Engineer: The target is 7,8-dihydroneopterin aldolase from Rhodospirillales, an enzyme of folate synthesis. Where does our 65-residue minibinder sit on it?

Target sequence: MPAAMNKLFSQVTRPSARVLPGRALARLFVRDMELLAVVGIYDHEKTVPQRIRVSLDLHVLDRVGPKRDEIADVVSYEEAVETVRGIVGAGHVNLLETLAERIAAALLADVRIRAVTVRIEKLDAFAEAASVGIEITRGQP

Starting binder: GLEELYNFNFKGYKFKVYKEDDGYIVYVYKDGKEYKHEFSEEEFKRREKSFEMMRRESEEEKRRR

Predicted structure:
């Protein structure tokens, strides 16, 4: 099995957890969130903010049974957006990977979120490229 | 001579942007320190939207105070 698949299920110590029906997953997403970040290793990148673009895919446990129309009962993309804002705005980092890992870890603190994919792009790095960046996928332990 | 184009504050930083004959100089001030960065015409053009976004957010912050 791919390491990512094993990681998603590897924190369960018993075979019975591996036979849990995959509860239906919903895909919650934030597309192309544009932010200013102080990120990079060049001197100007350490003090001059630049545009980045963040996209999130969250695979969340779908609720069982009849669903109430209540915000408290669902994973919130509003909270995900605020998480990204907080991490991106917390000061300079050298690597996009650092931001991506921090965002993934923060989102996975909610156990209802079973996996996240975080994509972060620099938009101003090269005239001939629309963006350059990294995409990571992380799952629950 | 340098021509000052922009002078604004953003998230605890102060920025001064100057145009020179064949490029730009950006001064950044934070915590009593000055940082000087020289940009070519092409480099600044790539970052123009980032500067515009910083200025817009700076103006929005002023209105919320």
């Amino acid at each position: 099995m791919p390491a990512a698949m094993n990681k998603l299920f590897s924190q369960v110590t018993r075979p019975s957890a591996r036979v849990l029906p995959g509860r239906a997953l919903a895909r919650l997403f934030v597309r192309d969130m544009e932010l200013l970040a102080v990120v990079g290793i060049y001197d100007h990148e350490k003090t001059v903010p630049q545009r980045i673009r963040v996209s999130l895919d969250l695979h969340v446990l779908d609720r069982v049974g009849p669903k109430r129309d209540e915000i408290a009962d669902v994973v919130s993309y509003e909270e995900a957006v605020e998480t990204v804002r907080g991490i991106v705005g917390a000061g300079h980092v050298n690597l996009l990977e650092t931001l991506a890992e921090r965002i993934a870890a923060a989102l996975l603190a909610d156990v209802r979120i079973r996996a996240v994919t975080v994509r972060i792009e620099k938009l101003d790095a090269f005239a001939e490229a629309a963006s350059v960046g990294i995409e990571i996928t992380r799952g629950q332990p | 001579g340098l021509e000052e184009l922009y002078n604004f504050n953003f998230k605890g930083y102060k920025f001064k942007v100057y145009k020179e004959d064949d490029g730009y100089i950006v001064y950044v001030y934070k915590d009593g320190k000055e940082y000087k960065h020289e940009f070519s015409e092409e480099e600044f053009k790539r970052r123009e939207k980032s500067f515009e976004m910083m200025r817009r957010e700076s103006e929005e912050e002023k209105r919320r105070r």

Analyst: Its strands and helix cover target residues Glu34 to Leu36, much of Asp43 to Arg51, and the loop from Asp124 to Ala127. All structures and binding effects here are computed, and only experiments could confirm them.

Engineer: What happens with tryptophan in place of the binder's Phe15?

Analyst: That mutant is predicted to bind more weakly. The larger ring on strand 2 keeps target Pro49 and reaches Val48, but binder Val28 and Tyr35 lose target Thr47, and binder His37 trades target Asp43 for Val48. The bulk may unsettle its neighbors.

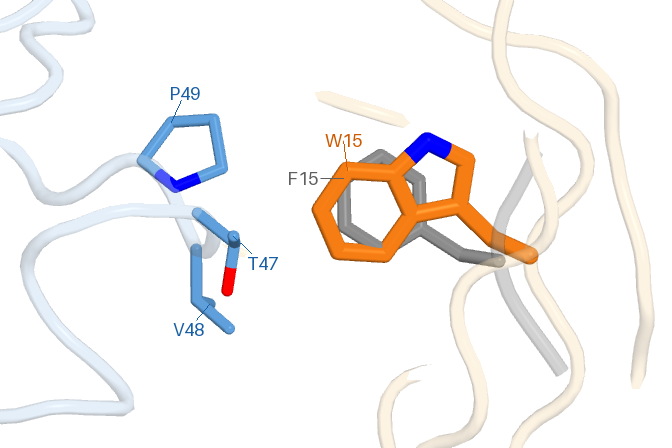
Tryptophan (orange) in place of binder Phe15 (gray), with target Thr47, Val48 and Pro49 (blue). The close-ups each come from a single predicted structure, whose polar contacts are dashed; the description keeps to bonds found in a majority of the models.

Engineer: On the binder's helix, how about tyrosine in place of Lys49 and arginine in place of Ser50?

Analyst: The calculation strongly disfavors them. Originally the lysine lies against target Arg51, and the serine hydrogen-bonds to target Asp124 and the Arg51 backbone. The mutant cannot be placed reliably, so crowding is only a guess.

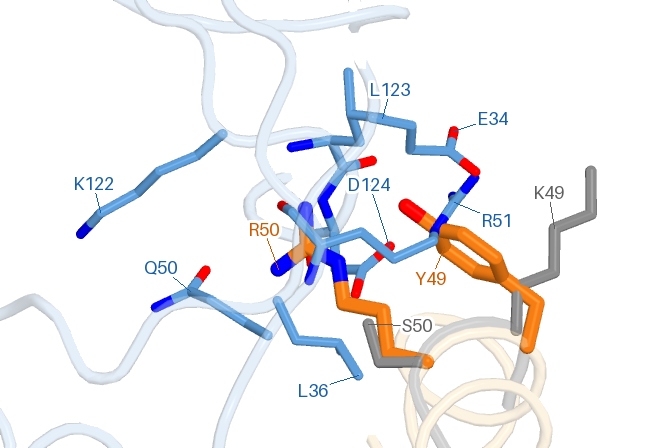
Binder Tyr49 and Arg50 overlaid on the earlier pose, near target Gln50, Arg51 and Asp124.

Engineer: And tyrosine in place of binder His37, with alanine in place of Ser50?

Analyst: That is predicted to be very damaging. On strand 4, tyrosine keeps histidine's partners, adding target Val48 and a hydrogen bond to the Asp43 backbone. Alanine forfeits serine's hydrogen bonds. This mutant alone cannot separate their effects.

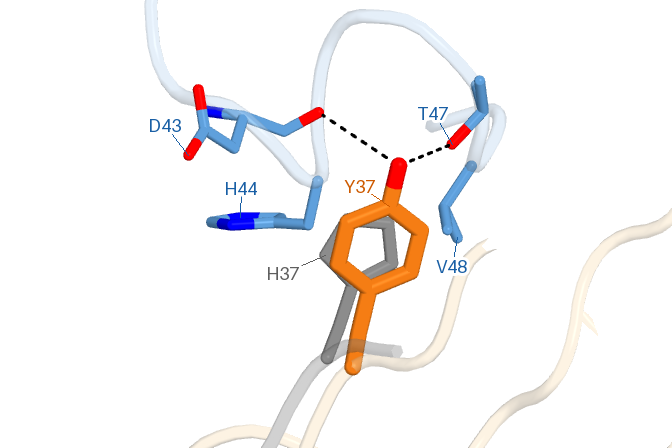
Tyrosine in place of binder His37, with target Asp43, His44, Thr47 and Val48.

Engineer: What about histidine in place of binder Lys49?

Analyst: Weaker binding is predicted. Histidine still rests against target Arg51 and removes a close pairing of positive charges. That would ordinarily help, so the contacts don't explain this result.

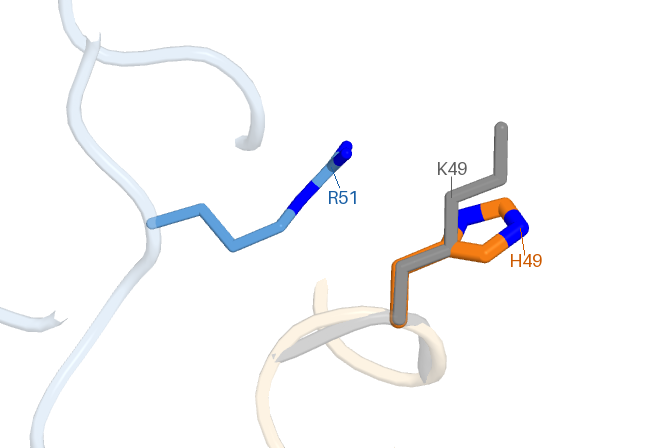
Histidine in place of binder Lys49, beside target Arg51.

Engineer: And alanine in place of binder Ser50, alone?

Analyst: It is predicted to be tolerated, with no real gain, so serine stays. Alanine still touches target Gln50, and the lost hydrogen bonds to Arg51 and Asp124 appear dispensable. That suggests the earlier pair suffers from binder Tyr37, or from the combination.

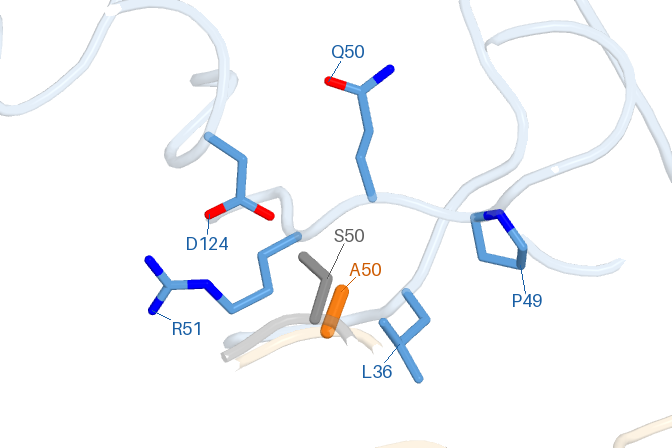
Alanine in place of binder Ser50, with target Gln50, Arg51 and Asp124.

Engineer: Suppose the binder has threonine in place of His37 and phenylalanine in place of Met53.

Analyst: It is predicted to bind far more weakly, and no dependable arrangement emerges. Histidine hydrogen-bonds to target Thr47, while the helix's flexible methionine fits against target Glu34, Leu35, Leu36 and Arg51. A shorter side chain and a rigid ring may fit these spots poorly.

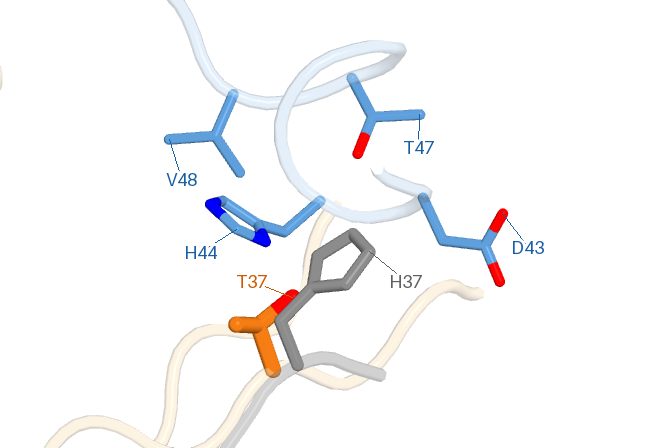
Threonine in place of binder His37, with target Asp43, His44, Thr47 and Val48.

Engineer: How about phenylalanine in place of binder Val28, with tryptophan in place of Arg46?

Analyst: The pair is disfavored by the calculation. The binder shifts, and phenylalanine on strand 3 reaches beyond target Thr47 to Val48 and Pro49. On the helix, tryptophan keeps target Phe126 but loses arginine's hydrogen bond to the Asp124 backbone. The added packing apparently fails to compensate.

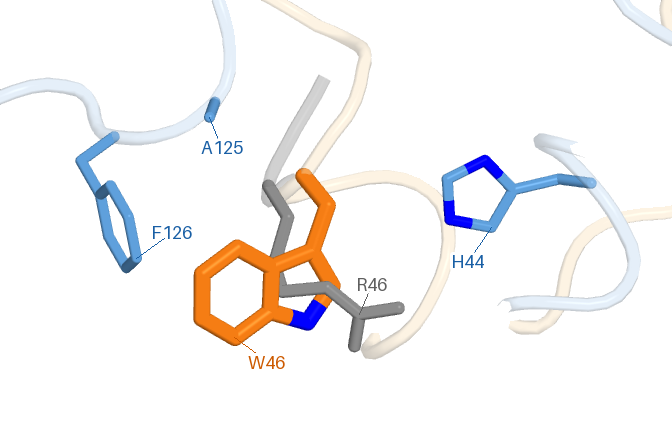
Tryptophan in place of binder Arg46, with the old binder overlaid on the new pose, near target His44, Ala125 and Phe126.

Engineer: What does leucine in place of binder Glu43 do?

Analyst: It is predicted to be advantageous. Glutamate at this helix position has no lasting target contact, whereas leucine settles against target His44, and binder Arg46 gains contact with target Ala125. A nonpolar side chain plausibly covers the histidine ring better. This becomes the best design so far, and the swap carries forward.

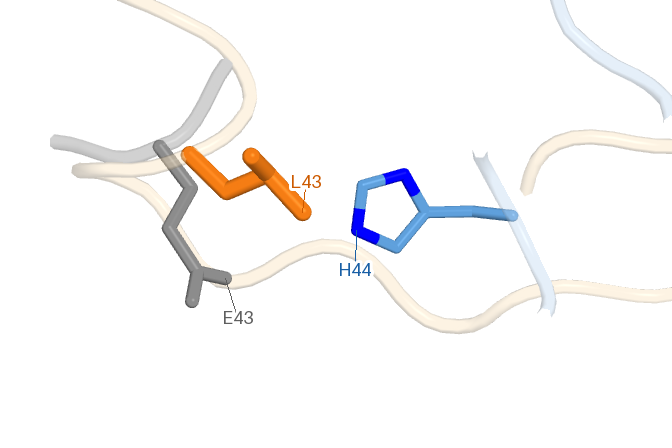
Leucine in place of binder Glu43, beside target His44.

Engineer: On that binder, what about aspartate in place of Phe39 and tyrosine in place of Arg46?

Analyst: Much weaker binding is predicted, with no trustworthy placement. Aspartate puts a charge where strand 4's phenylalanine covers target His44, and tyrosine probably cannot reproduce arginine's hydrogen bonds to the target loop backbone. Either could be responsible.

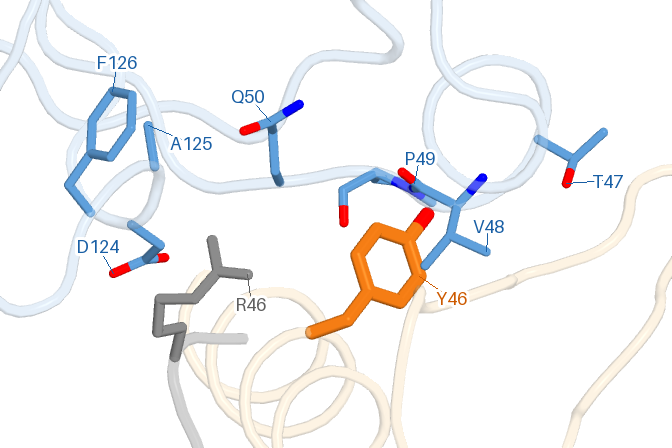
Tyrosine in place of binder Arg46, overlaid on the earlier pose, near target Asp124, Ala125 and Phe126.

Engineer: And tyrosines in place of both His37 and Ser50 in the binder?

Analyst: They are strongly disfavored by the calculation. The original residues hydrogen-bond to target Thr47 and Asp124 respectively, but the mutant's position is uncertain. Tyrosine at binder position 37 is again suspect, and a ring may overfill serine's space.

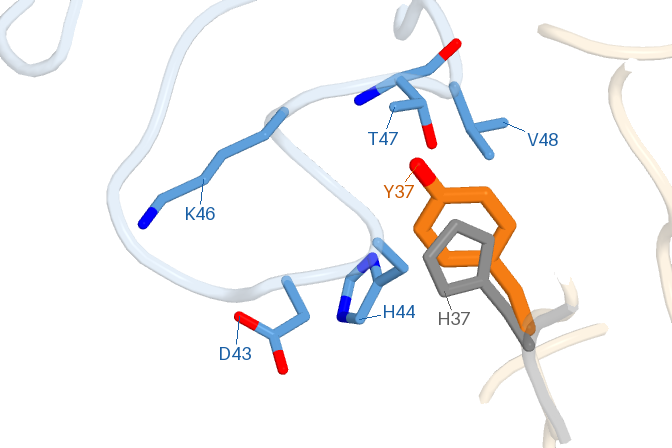
Tyrosine in place of binder His37, overlaid on the earlier pose, near target Asp43, His44 and Thr47.

Engineer: What about glutamine in place of binder Glu57?

Analyst: Predicted binding is essentially unchanged, and the swap is not kept. Either helix residue only grazes target Leu36. Binder Arg47 exchanges hydrogen bonds to target His44 and the Val48 and Pro49 backbone for a salt bridge with target Glu45, perhaps an even trade.

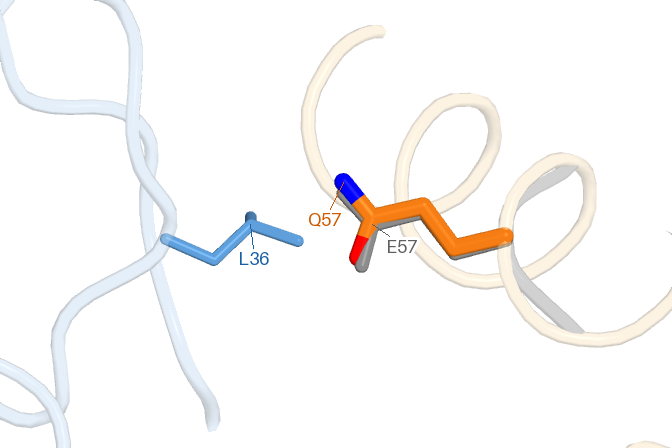
Glutamine in place of binder Glu57, near target Leu36.

Engineer: On binder strand 4, take phenylalanine in place of Tyr35 and methionine in place of Phe39.

Analyst: Together they are predicted to be damaging. They still meet target Thr47 and His44 respectively, so the contacts offer no clear reason.

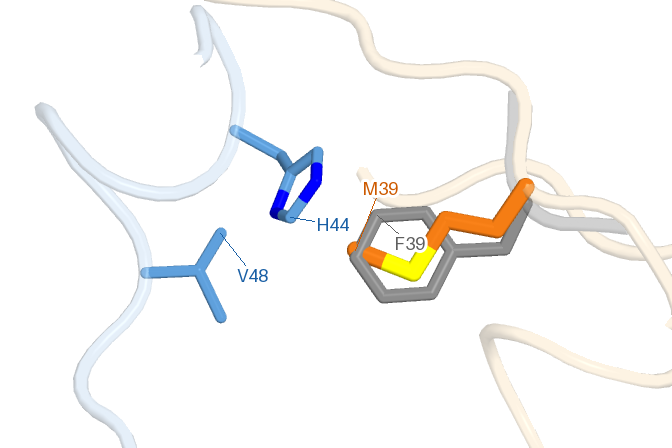
Methionine in place of binder Phe39, with target His44 and Val48.

Engineer: How about glutamate in place of binder Val28 and isoleucine in place of Leu43?

Analyst: That mutant is predicted to bind much more weakly. Glutamate adds a hydrogen bond to target Thr47, but isoleucine loses leucine's contact with target His44, and binder His37 loses that partner too. Partly burying a charge could be costly, as could branching nearer the helix backbone.

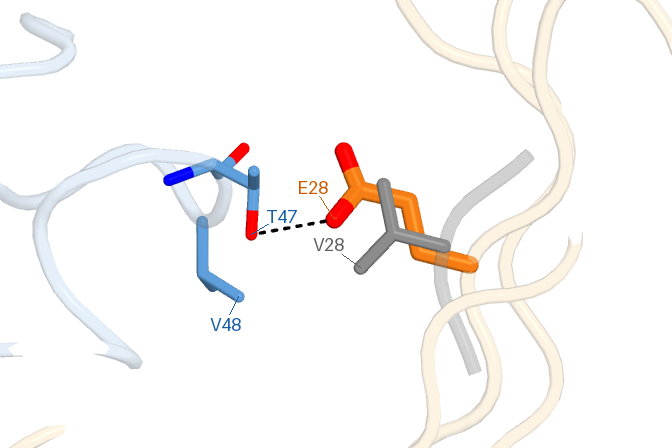
Glutamate in place of binder Val28, with target Thr47 and Val48.

Engineer: And tyrosines in place of binder Met53 and Glu57?

Analyst: The calculation disfavors them. Binder Tyr53 hydrogen-bonds to the target's Glu34 backbone but gives up methionine's contacts with Leu35 and Arg51, while binder Tyr57 finds no steady partner. Methionine may follow this surface better.

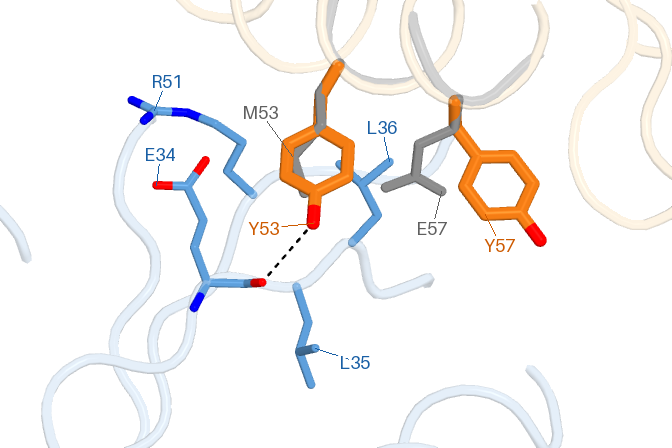
Tyrosines in place of binder Met53 and Glu57, with target Glu34, Leu35, Leu36 and Arg51.

Engineer: What about tyrosine in place of binder Arg46 and histidine in place of Arg47?

Analyst: These swaps are predicted to be severely damaging. Tyrosine merely skims the target loop, losing the backbone hydrogen bonds to Asp124 and Ala125. Histidine still bonds to target His44, but no longer to the Val48 and Pro49 backbone. Arginine's reach and hydrogen-bond donors probably suit these backbone oxygens.

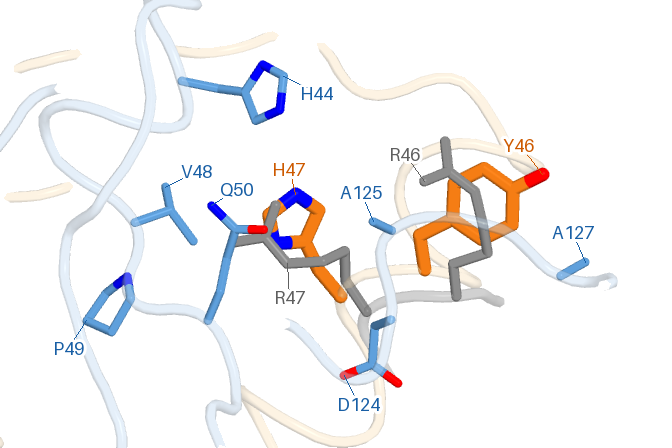
Tyrosine and histidine in place of binder Arg46 and Arg47, with target His44, Gln50, Asp124 and Ala127.

Engineer: And tryptophan in place of binder Phe10, with alanine in place of Glu61?

Analyst: This mutant is predicted to bind more tightly, and both swaps are kept. On strand 1, tryptophan meets target Leu36 and Pro49, as phenylalanine does, while helix position 61 has no steady target contact either way. The broader ring may cover that nonpolar patch better, but neither swap is tested alone.

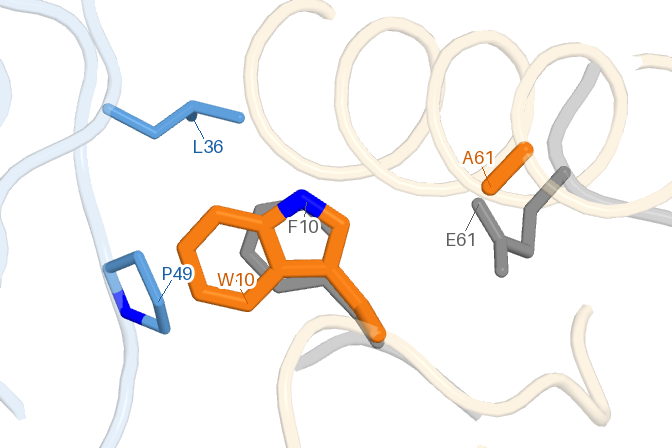
Tryptophan and alanine in place of binder Phe10 and Glu61, with target Leu36 and Pro49.

Engineer: Which design is best overall?

Analyst: The binder carrying Trp10, Leu43 and Ala61. It is predicted to bind far more tightly than the start, with a confidently modelled interface.

Its sequence: GLEELYNFNWKGYKFKVYKEDDGYIVYVYKDGKEYKHEFSEELFKRREKSFEMMRRESEEAKRRR

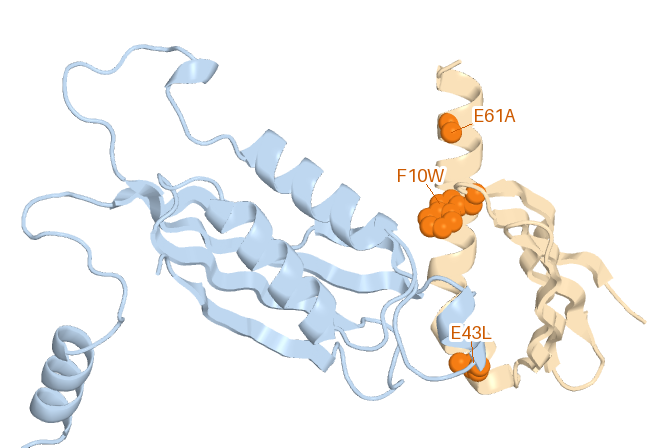
The final complex, with the target pale blue, the binder pale orange and the changed side chains as orange spheres.

Engineer: So what does this target want from a binder?

Analyst: The predictions favor nonpolar cover for target Leu36 and Pro49, supplied by binder Trp10, Phe15, Met53 and Met54, and for target His44, supplied by binder Phe39 and Leu43. Around target Thr47, they favor keeping binder Val28, Tyr35 and His37. On the binder's helix, they favor Arg46 reaching the target loop backbone, Arg47 and Lys49 retained, and a small residue at position 50, where serine and alanine fare alike.

They argue against binder tryptophan at 15 and histidine at 49. Less certainly, because those swaps come in pairs, they discourage aromatic rings at binder positions 46 and 53, bulk at 50, acids at 28 and 39, and replacing His37. Extra contacts tend not to improve predicted binding when existing ones are lost.